The binder covers a surface of helices and loops on the large subunit of a Spiroplasma phage terminase, of which the sequence here may be a single domain. Nonpolar and aromatic side chains lie across this surface, with acidic and polar groups among them. The binder is a 63-residue miniprotein that meets it with two helices. Every structure and outcome described here comes from computation, and no affinity is measured.

Target sequence: MLSNFDYLLDIAKRMYLKQPLNITKIKQLGSRKSGKTFSNIEFLGILLMLDNINIHAYLIRNMSKQLNDSWQELKQIIRATYPSINFIISETKKTIEFNGSKITCKYLHSQDNSNVKLTGLASNYLYDYVIIWSDERYEITENDYQDLKDAIRCANQLLEIESCNPWSILNEFIKKTINACPQNEKQIINEYE

Starting binder: MDDEYERRKKMKKLFRKELDLIMKKAKKNGDDEEDIRRKAKEAVLLFLEARDDPEVFERFLRL

A model of the two together, with the target as the first chain:
Amino acid sequence: MLSNFDYLLDIAKRMYLKQPLNITKIKQLGSRKSGKTFSNIEFLGILLMLDNINIHAYLIRNMSKQLNDSWQELKQIIRATYPSINFIISETKKTIEFNGSKITCKYLHSQDNSNVKLTGLASNYLYDYVIIWSDERYEITENDYQDLKDAIRCANQLLEIESCNPWSILNEFIKKTINACPQNEKQIINEYE
Amino acid sequence: MDDEYERRKKMKKLFRKELDLIMKKAKKNGDDEEDIRRKAKEAVLLFLEARDDPEVFERFLRL
Repeated sequence: MLSNFDYLLDIAKRMYLKQPLNITKIKQLGSRKSGKTFSNIEFLGILLMLDNINIHAYLIRNMSKQLNDSWQELKQIIRATYPSINFIISETKKTIEFNGSKITCKYLHSQDNSNVKLTGLASNYLYDYVIIWSDERYEITENDYQDLKDAIRCANQLLEIESCNPWSILNEFIKKTINACPQNEKQIINEYE
Repeated sequence: MDDEYERRKKMKKLFRKELDLIMKKAKKNGDDEEDIRRKAKEAVLLFLEARDDPEVFERFLRL
């Protein structure tokens, strides 16, 4: 039996060894947000400490308000989990850096629904792995998500993590996601203890 | 699986404790940034190996 965190640690080990991941997408369904969020942030912190690889992880939300909540939660959890690690945190850029690796928080739309520019992403070719973590994935349209992926091009390997909370499990979109699991994707349904 | 789940949960707690102790000691000793990064990486690697290897796990418990 593998918990969500245990599966992520298998991925971290593959990244450390510079092996192919053999998976492109992890779908995290159900469970409380804190369980999935904690595991993902713990995982990202471990990746930042692996100094032999460079990773760039994007935490994506649809709107700036939602991103601000996610940014505060990211900072709180990573600091509480690894309090003695001196992560370089930029409030202006909403980034966390360590060992040449980076976590960047981005949103896709301003308050008036105009698309935010997805500029400044050209340097991703310098990273061994790029991770897109879409929290509350159902908030993002397929067109917007594809535009984001096109803008985050040039990764040596791209890993997508899609999170959906229990409220969205009642949604027909989520039922279709659960029923469709191609070989290049991993689906993890978080269960309470 | 309860045994393996509990072992991995214990390992995560020990990893965090050991990492914190290593970093605090490095700060007190005035270790430079490269040594601190190396020690953090070594703790992570031991944690990753111990998760899947009972013999490495036993050494981790004694730390």

The binder's first helix runs past the target's Met1, Phe5, Asp6, Glu42 and Ile46 to the stretch from Thr81 to Ile85. Its second helix faces the target's Leu9, Tyr16, Met49 to Asp51, and Asn99. Each mutant is made from, and compared with, the best design so far, called the template.

## Mutant 1: Y5F

Tyr5, on the binder's first helix, rests against the target's Met1. The swap removes its hydroxyl and keeps the ring.

Predicted binding is essentially unchanged, so the template stays. Phe5 of the binder only grazes Met1, which suggests that neither the hydroxyl nor snug packing here contributes much.

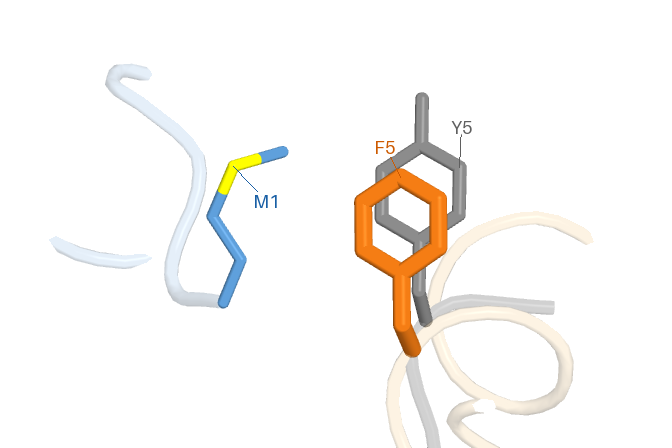
Y5F beside the target's Met1, with the old side chain in gray, the new one in orange and target residues in blue. These views use one predicted model apiece and draw its polar contacts as dashes; only those that persist from model to model count as bonds in the text.

## Mutant 2: F15L and V44A

The binder's Phe15, on the first helix, lies against the target's Ile46 and Tyr82. Val44, on the second, meets the target's Met49 and Leu50.

The pair is strongly disfavored by the calculation and is dropped. No reliable pose emerges, so there are no new contacts to read. Both swaps shrink side chains on a nonpolar patch and may leave it poorly filled, but their effects cannot be separated.

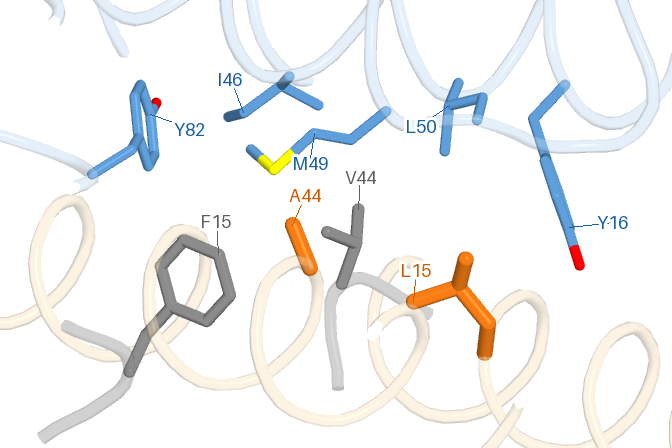
F15L and V44A with the target's Tyr16, Ile46, Met49, Leu50 and Tyr82.

## Mutant 3: Y5S and L19V

Both swaps fall on the binder's first helix, where Tyr5 touches the target's Met1 and Leu19 nestles among the target's Met49, Tyr82 and Ile85.

Predicted binding is sharply reduced, and the template is retained. The model cannot place this mutant with confidence. Valine is shorter than leucine and less suited to a helix, so it may fall short of its nonpolar partners. Losing the ring at position 5 could also contribute.

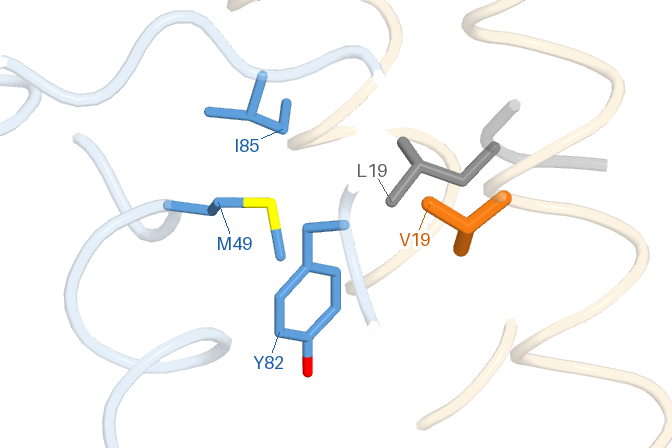
L19V with the target's Met49, Tyr82 and Ile85.

## Mutant 4: K41M

Lys41, on the binder's second helix, lies along the target's Asp51 and forms a salt bridge with it. Methionine has a similar shape without the charge.

The calculation finds little difference, and the swap is not adopted. Met41 packs against the target's Leu50, Asp51 and Asn52. Either the broader packing makes up for the lost salt bridge, or the bridge is worth little to begin with.

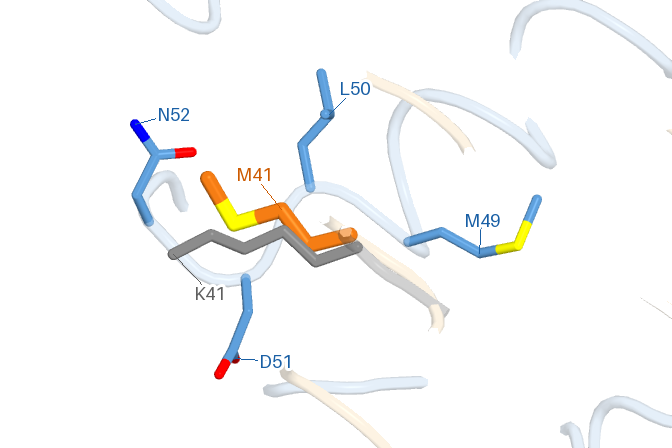
K41M with the target's Met49, Leu50, Asp51 and Asn52.

## Mutant 5: R8V

Arg8, on the binder's first helix, leans on the target's Asp6 and pairs with its negative charge.

This swap is predicted to impair binding, so arginine stays. The mutant has no trustworthy pose. Valine offers neither the reach nor the charge to engage Asp6, which is a likely reason for the loss.

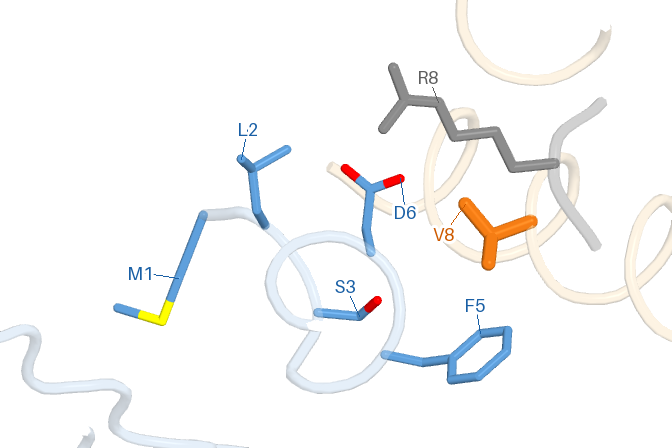
R8V with the target's Met1, Leu2, Ser3, Phe5 and Asp6.

## Mutant 6: R8L and M23H

Here the binder's Arg8, partner of the target's Asp6, becomes leucine. Met23, farther along the same helix and in contact with the target's Ser84 and Ile85, becomes histidine.

Predicted binding falls steeply, and neither swap is kept. The placement is again uncertain. Leucine, like valine, cannot make the salt bridge, while a rigid, polar histidine may fit Ile85 less well than a flexible methionine. How the loss divides between them is unknown.

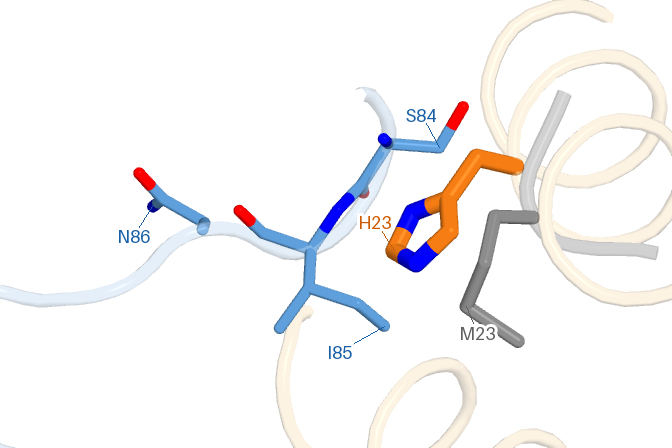
M23H with the target's Ser84, Ile85 and Asn86.

## Mutant 7: K41R and L45R

These positions are a turn apart on the binder's second helix. Lys41 pairs with the target's Asp51, and Leu45 sits against the target's Tyr16.

The calculation heavily disfavors the combination, leaving the template as it is. No dependable complex is modelled. K41R preserves the charge, whereas L45R puts a long, charged group into a nonpolar contact. That makes L45R the likelier cause, although this mutant does not isolate it.

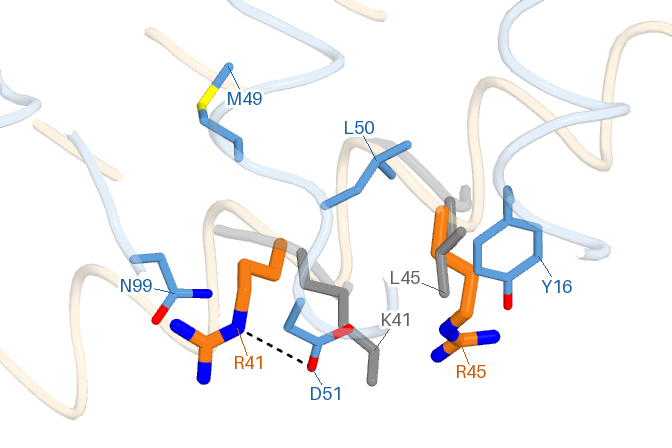
K41R and L45R with the target's Tyr16, Met49, Leu50, Asp51 and Asn99.

## Mutant 8: F15Y and L19R

The binder's Phe15 contacts the target's Ile46 and Tyr82, and its neighbor Leu19 contacts the target's Met49, Tyr82 and Ile85.

Together the swaps are predicted to impair binding severely, and they are discarded. The model settles on no clear pose. A hydroxyl and a positive charge enter a nonpolar patch, where they probably shed water without finding good partners. Either could be responsible.

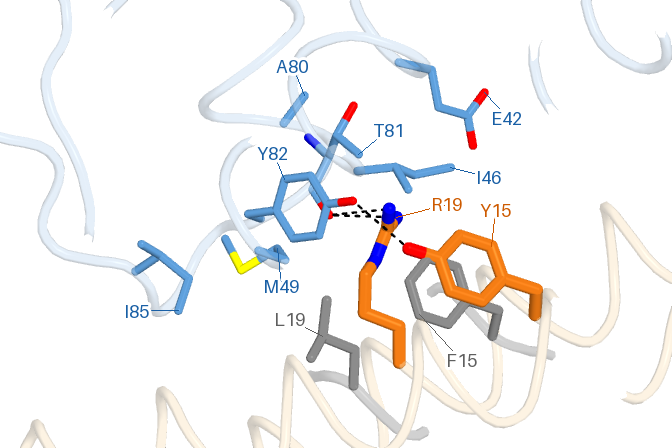
F15Y and L19R with target residues including Glu42, Ile46, Met49, Tyr82 and Ile85.

## Mutant 9: L45F

The binder's Leu45, which packs against the target's Tyr16, is now changed alone, to an aromatic residue.

Predicted binding is greatly reduced, and leucine remains. Without a credible pose the reason must be inferred. Phenylalanine is nonpolar, so size or shape is the likely problem. Limited room beside Tyr16 would also fit the result with arginine.

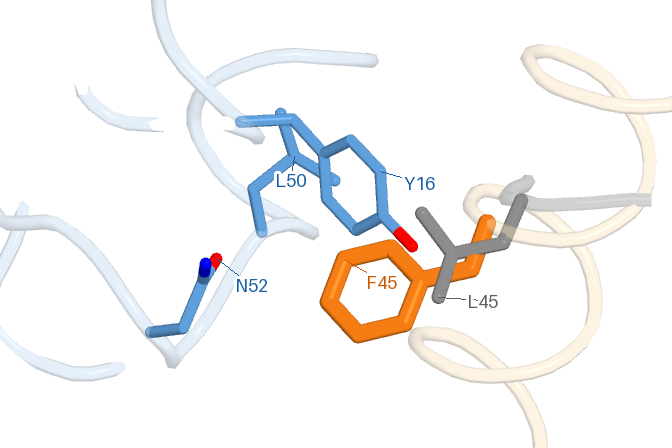
L45F with the target's Tyr16, Leu50 and Asn52.

## Mutant 10: R37Q and L48V

On the binder's second helix, Arg37 touches and hydrogen-bonds to the target's Asn99, while Leu48 covers the target's Leu9.

This mutant fares much worse in the calculation and is set aside. Its position on the target is unresolved. Both replacements are shorter, so glutamine may miss Asn99, valine may leave a gap over Leu9, or both.

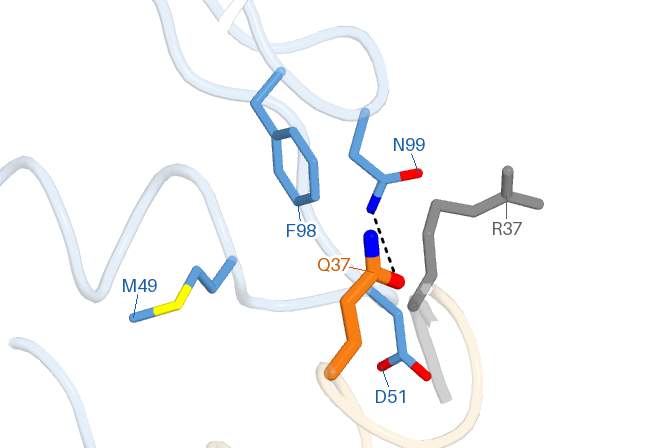
R37Q with the target's Met49, Asp51, Phe98 and Asn99.

## Mutant 11: D35T and K41Q

Asp35, on the binder's second helix, has no lasting contact with the target. Lys41 holds its salt bridge to the target's Asp51.

Predicted binding is improved, and this mutant becomes the template. Gln41 packs against the target's Leu50 and Asp51 and hydrogen-bonds to the backbone of Asp51 and Asn52. The binder's Arg37 takes over the salt bridge to Asp51, while Thr35 still makes no steady contact.

A neutral amide suits the exposed backbone of a loop, and it can make bonds that methionine cannot. This plausibly explains the gain, but an indirect contribution from D35T cannot be excluded.

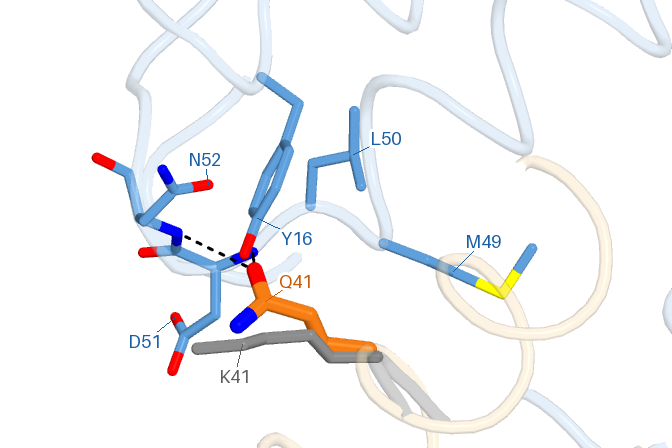
K41Q with the target's Tyr16, Met49, Leu50, Asp51 and Asn52.

## Mutant 12: K12Y

In the new template, Lys12 of the binder's first helix lies against the target's Phe5 and Glu42, forming a salt bridge with the glutamate.

The swap is favored by the calculation and joins D35T and K41Q in the template. Tyr12 keeps the packing against Phe5 and Glu42 and adds a hydrogen bond to the target's Tyr82. A broad ring with a polar tip appears to suit this mixed surface better than a flexible charge. As the only change, K12Y earns the credit.

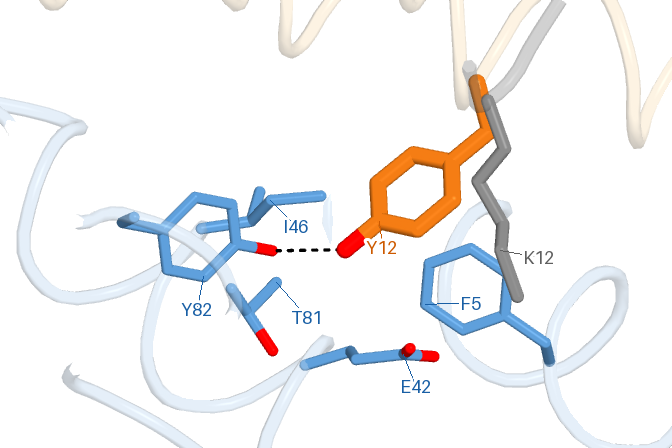
K12Y with the target's Phe5, Glu42, Ile46, Thr81 and Tyr82.

## Mutant 13: Y12H and D52A

The binder's Tyr12 packs against the target's Phe5 and Glu42 and bonds to its Tyr82. The binder's Asp52, on the second helix, forms a salt bridge with the target's Lys13 but also lies near a like charge, the target's Asp10.

Predicted binding is much reduced, so both swaps are rejected. His12 keeps the packing but loses the hydrogen bond, and Ala52 has no steady contact. The binder's Arg37 also gives up its bridge to the target's Asp51 and settles against Phe98. These losses seem to outweigh any relief of repulsion, though neither swap can be blamed alone.

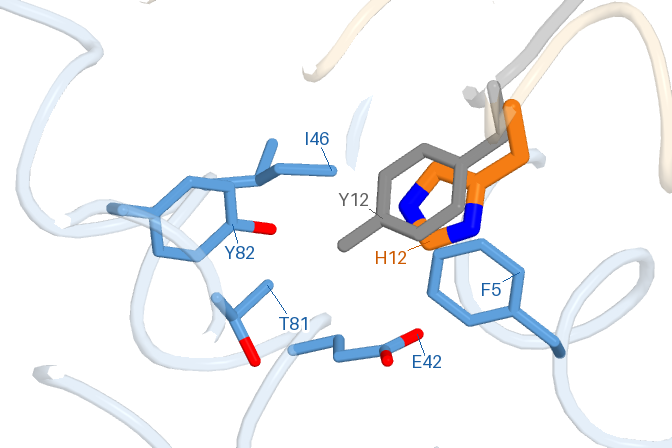
Y12H with the target's Phe5, Glu42, Ile46, Thr81 and Tyr82.

## Mutant 14: Y5E and D20K

The binder's Tyr5 only brushes the target's Met1 and Ser3 in this template. Asp20, on the same helix, touches and hydrogen-bonds to the target's Ser84.

The pair is predicted to impair binding, and the template stands. Glu5 hardly reaches the target's Leu2, and Lys20 merely skims its Ala80 and Thr81. The binder's Tyr12 leaves the target's Glu42 and Tyr82 for Leu2 and Asp6. The binder's Lys9 also gains contact with Leu2, while its Arg16 loses the target's Thr81. Giving up the Ser84 bond with little in return may contribute, but too much changes to identify a cause.

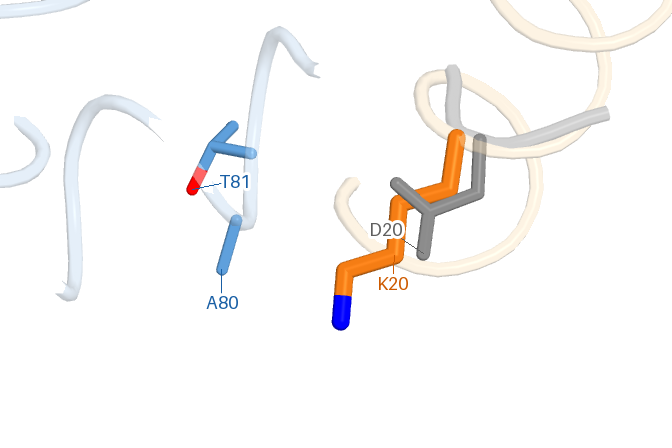
D20K near the target's Ala80 and Thr81, with the old binder laid onto the new pose.

## Mutant 15: D20S and L45V

The binder's Asp20, bonded to the target's Ser84, and its Leu45, packed against the target's Tyr16, both become smaller.

These swaps are predicted to improve binding and are carried forward. The pose shifts. Ser20 packs against the target's Pro83, and its backbone hydrogen-bonds to that of the target's Thr81. Val45 still meets Tyr16. The binder's Tyr12 trades the target's Glu42 and Tyr82 for Leu2 and a hydrogen bond to Asp6, and the binder's Arg16 leaves Tyr82.

Smaller side chains may let the helices settle differently, consistent with the poor results for bulky residues at both positions, but neither swap is tested alone. Tyr12 makes a similar switch in the disfavored mutant 14, so that switch alone is unlikely to explain the gain.

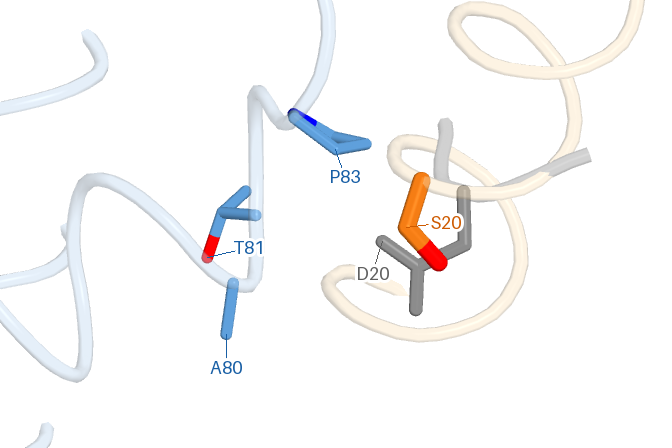
D20S with the target's Ala80, Thr81 and Pro83, with the old binder laid onto the new pose.

## What the predictions favor

The best design overall is mutant 15, carrying K12Y, D20S, D35T, K41Q and L45V. Its interface is modelled with confidence, and its predicted binding is far better than that of the starting binder.

Final binder: MDDEYERRKKMYKLFRKELSLIMKKAKKNGDDEETIRRKAQEAVVLFLEARDDPEVFERFLRL

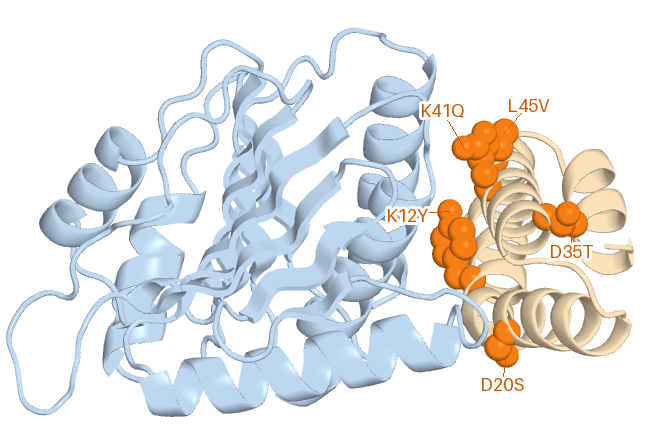
The final complex, with the target in pale blue, the binder in pale orange and side chains that differ from the start as orange spheres.

The predictions favor a well-filled nonpolar center. The binder's Phe15, Leu19, Met23, Val44, Phe47 and Leu48 cover a patch that includes the target's Phe5, Leu9, Ile46, Met49, Leu50, Tyr82 and Ile85. Mutants that shrink these binder residues or make them more polar fare badly, although all carry paired swaps and Phe47 is untested. Tyrosine is favored at binder position 12, where it ends up covering the target's Leu2, Phe5 and Leu9 and bonding to Asp6.

Around this center, the calculation favors arginine at binder position 8, facing the target's Asp6. With less certainty, it favors glutamine at 41 against the target's Asp51 loop, serine at 20 beside its Thr81 and Pro83, and a compact aliphatic residue at 45 against its Tyr16. The binder's Arg37 and Asp52, partners of the target's Asn99 and Lys13, also appear worth keeping. The changes to avoid, on these predictions, are added bulk at 45, loss of the charge at 8, and gaps or charges in the nonpolar center.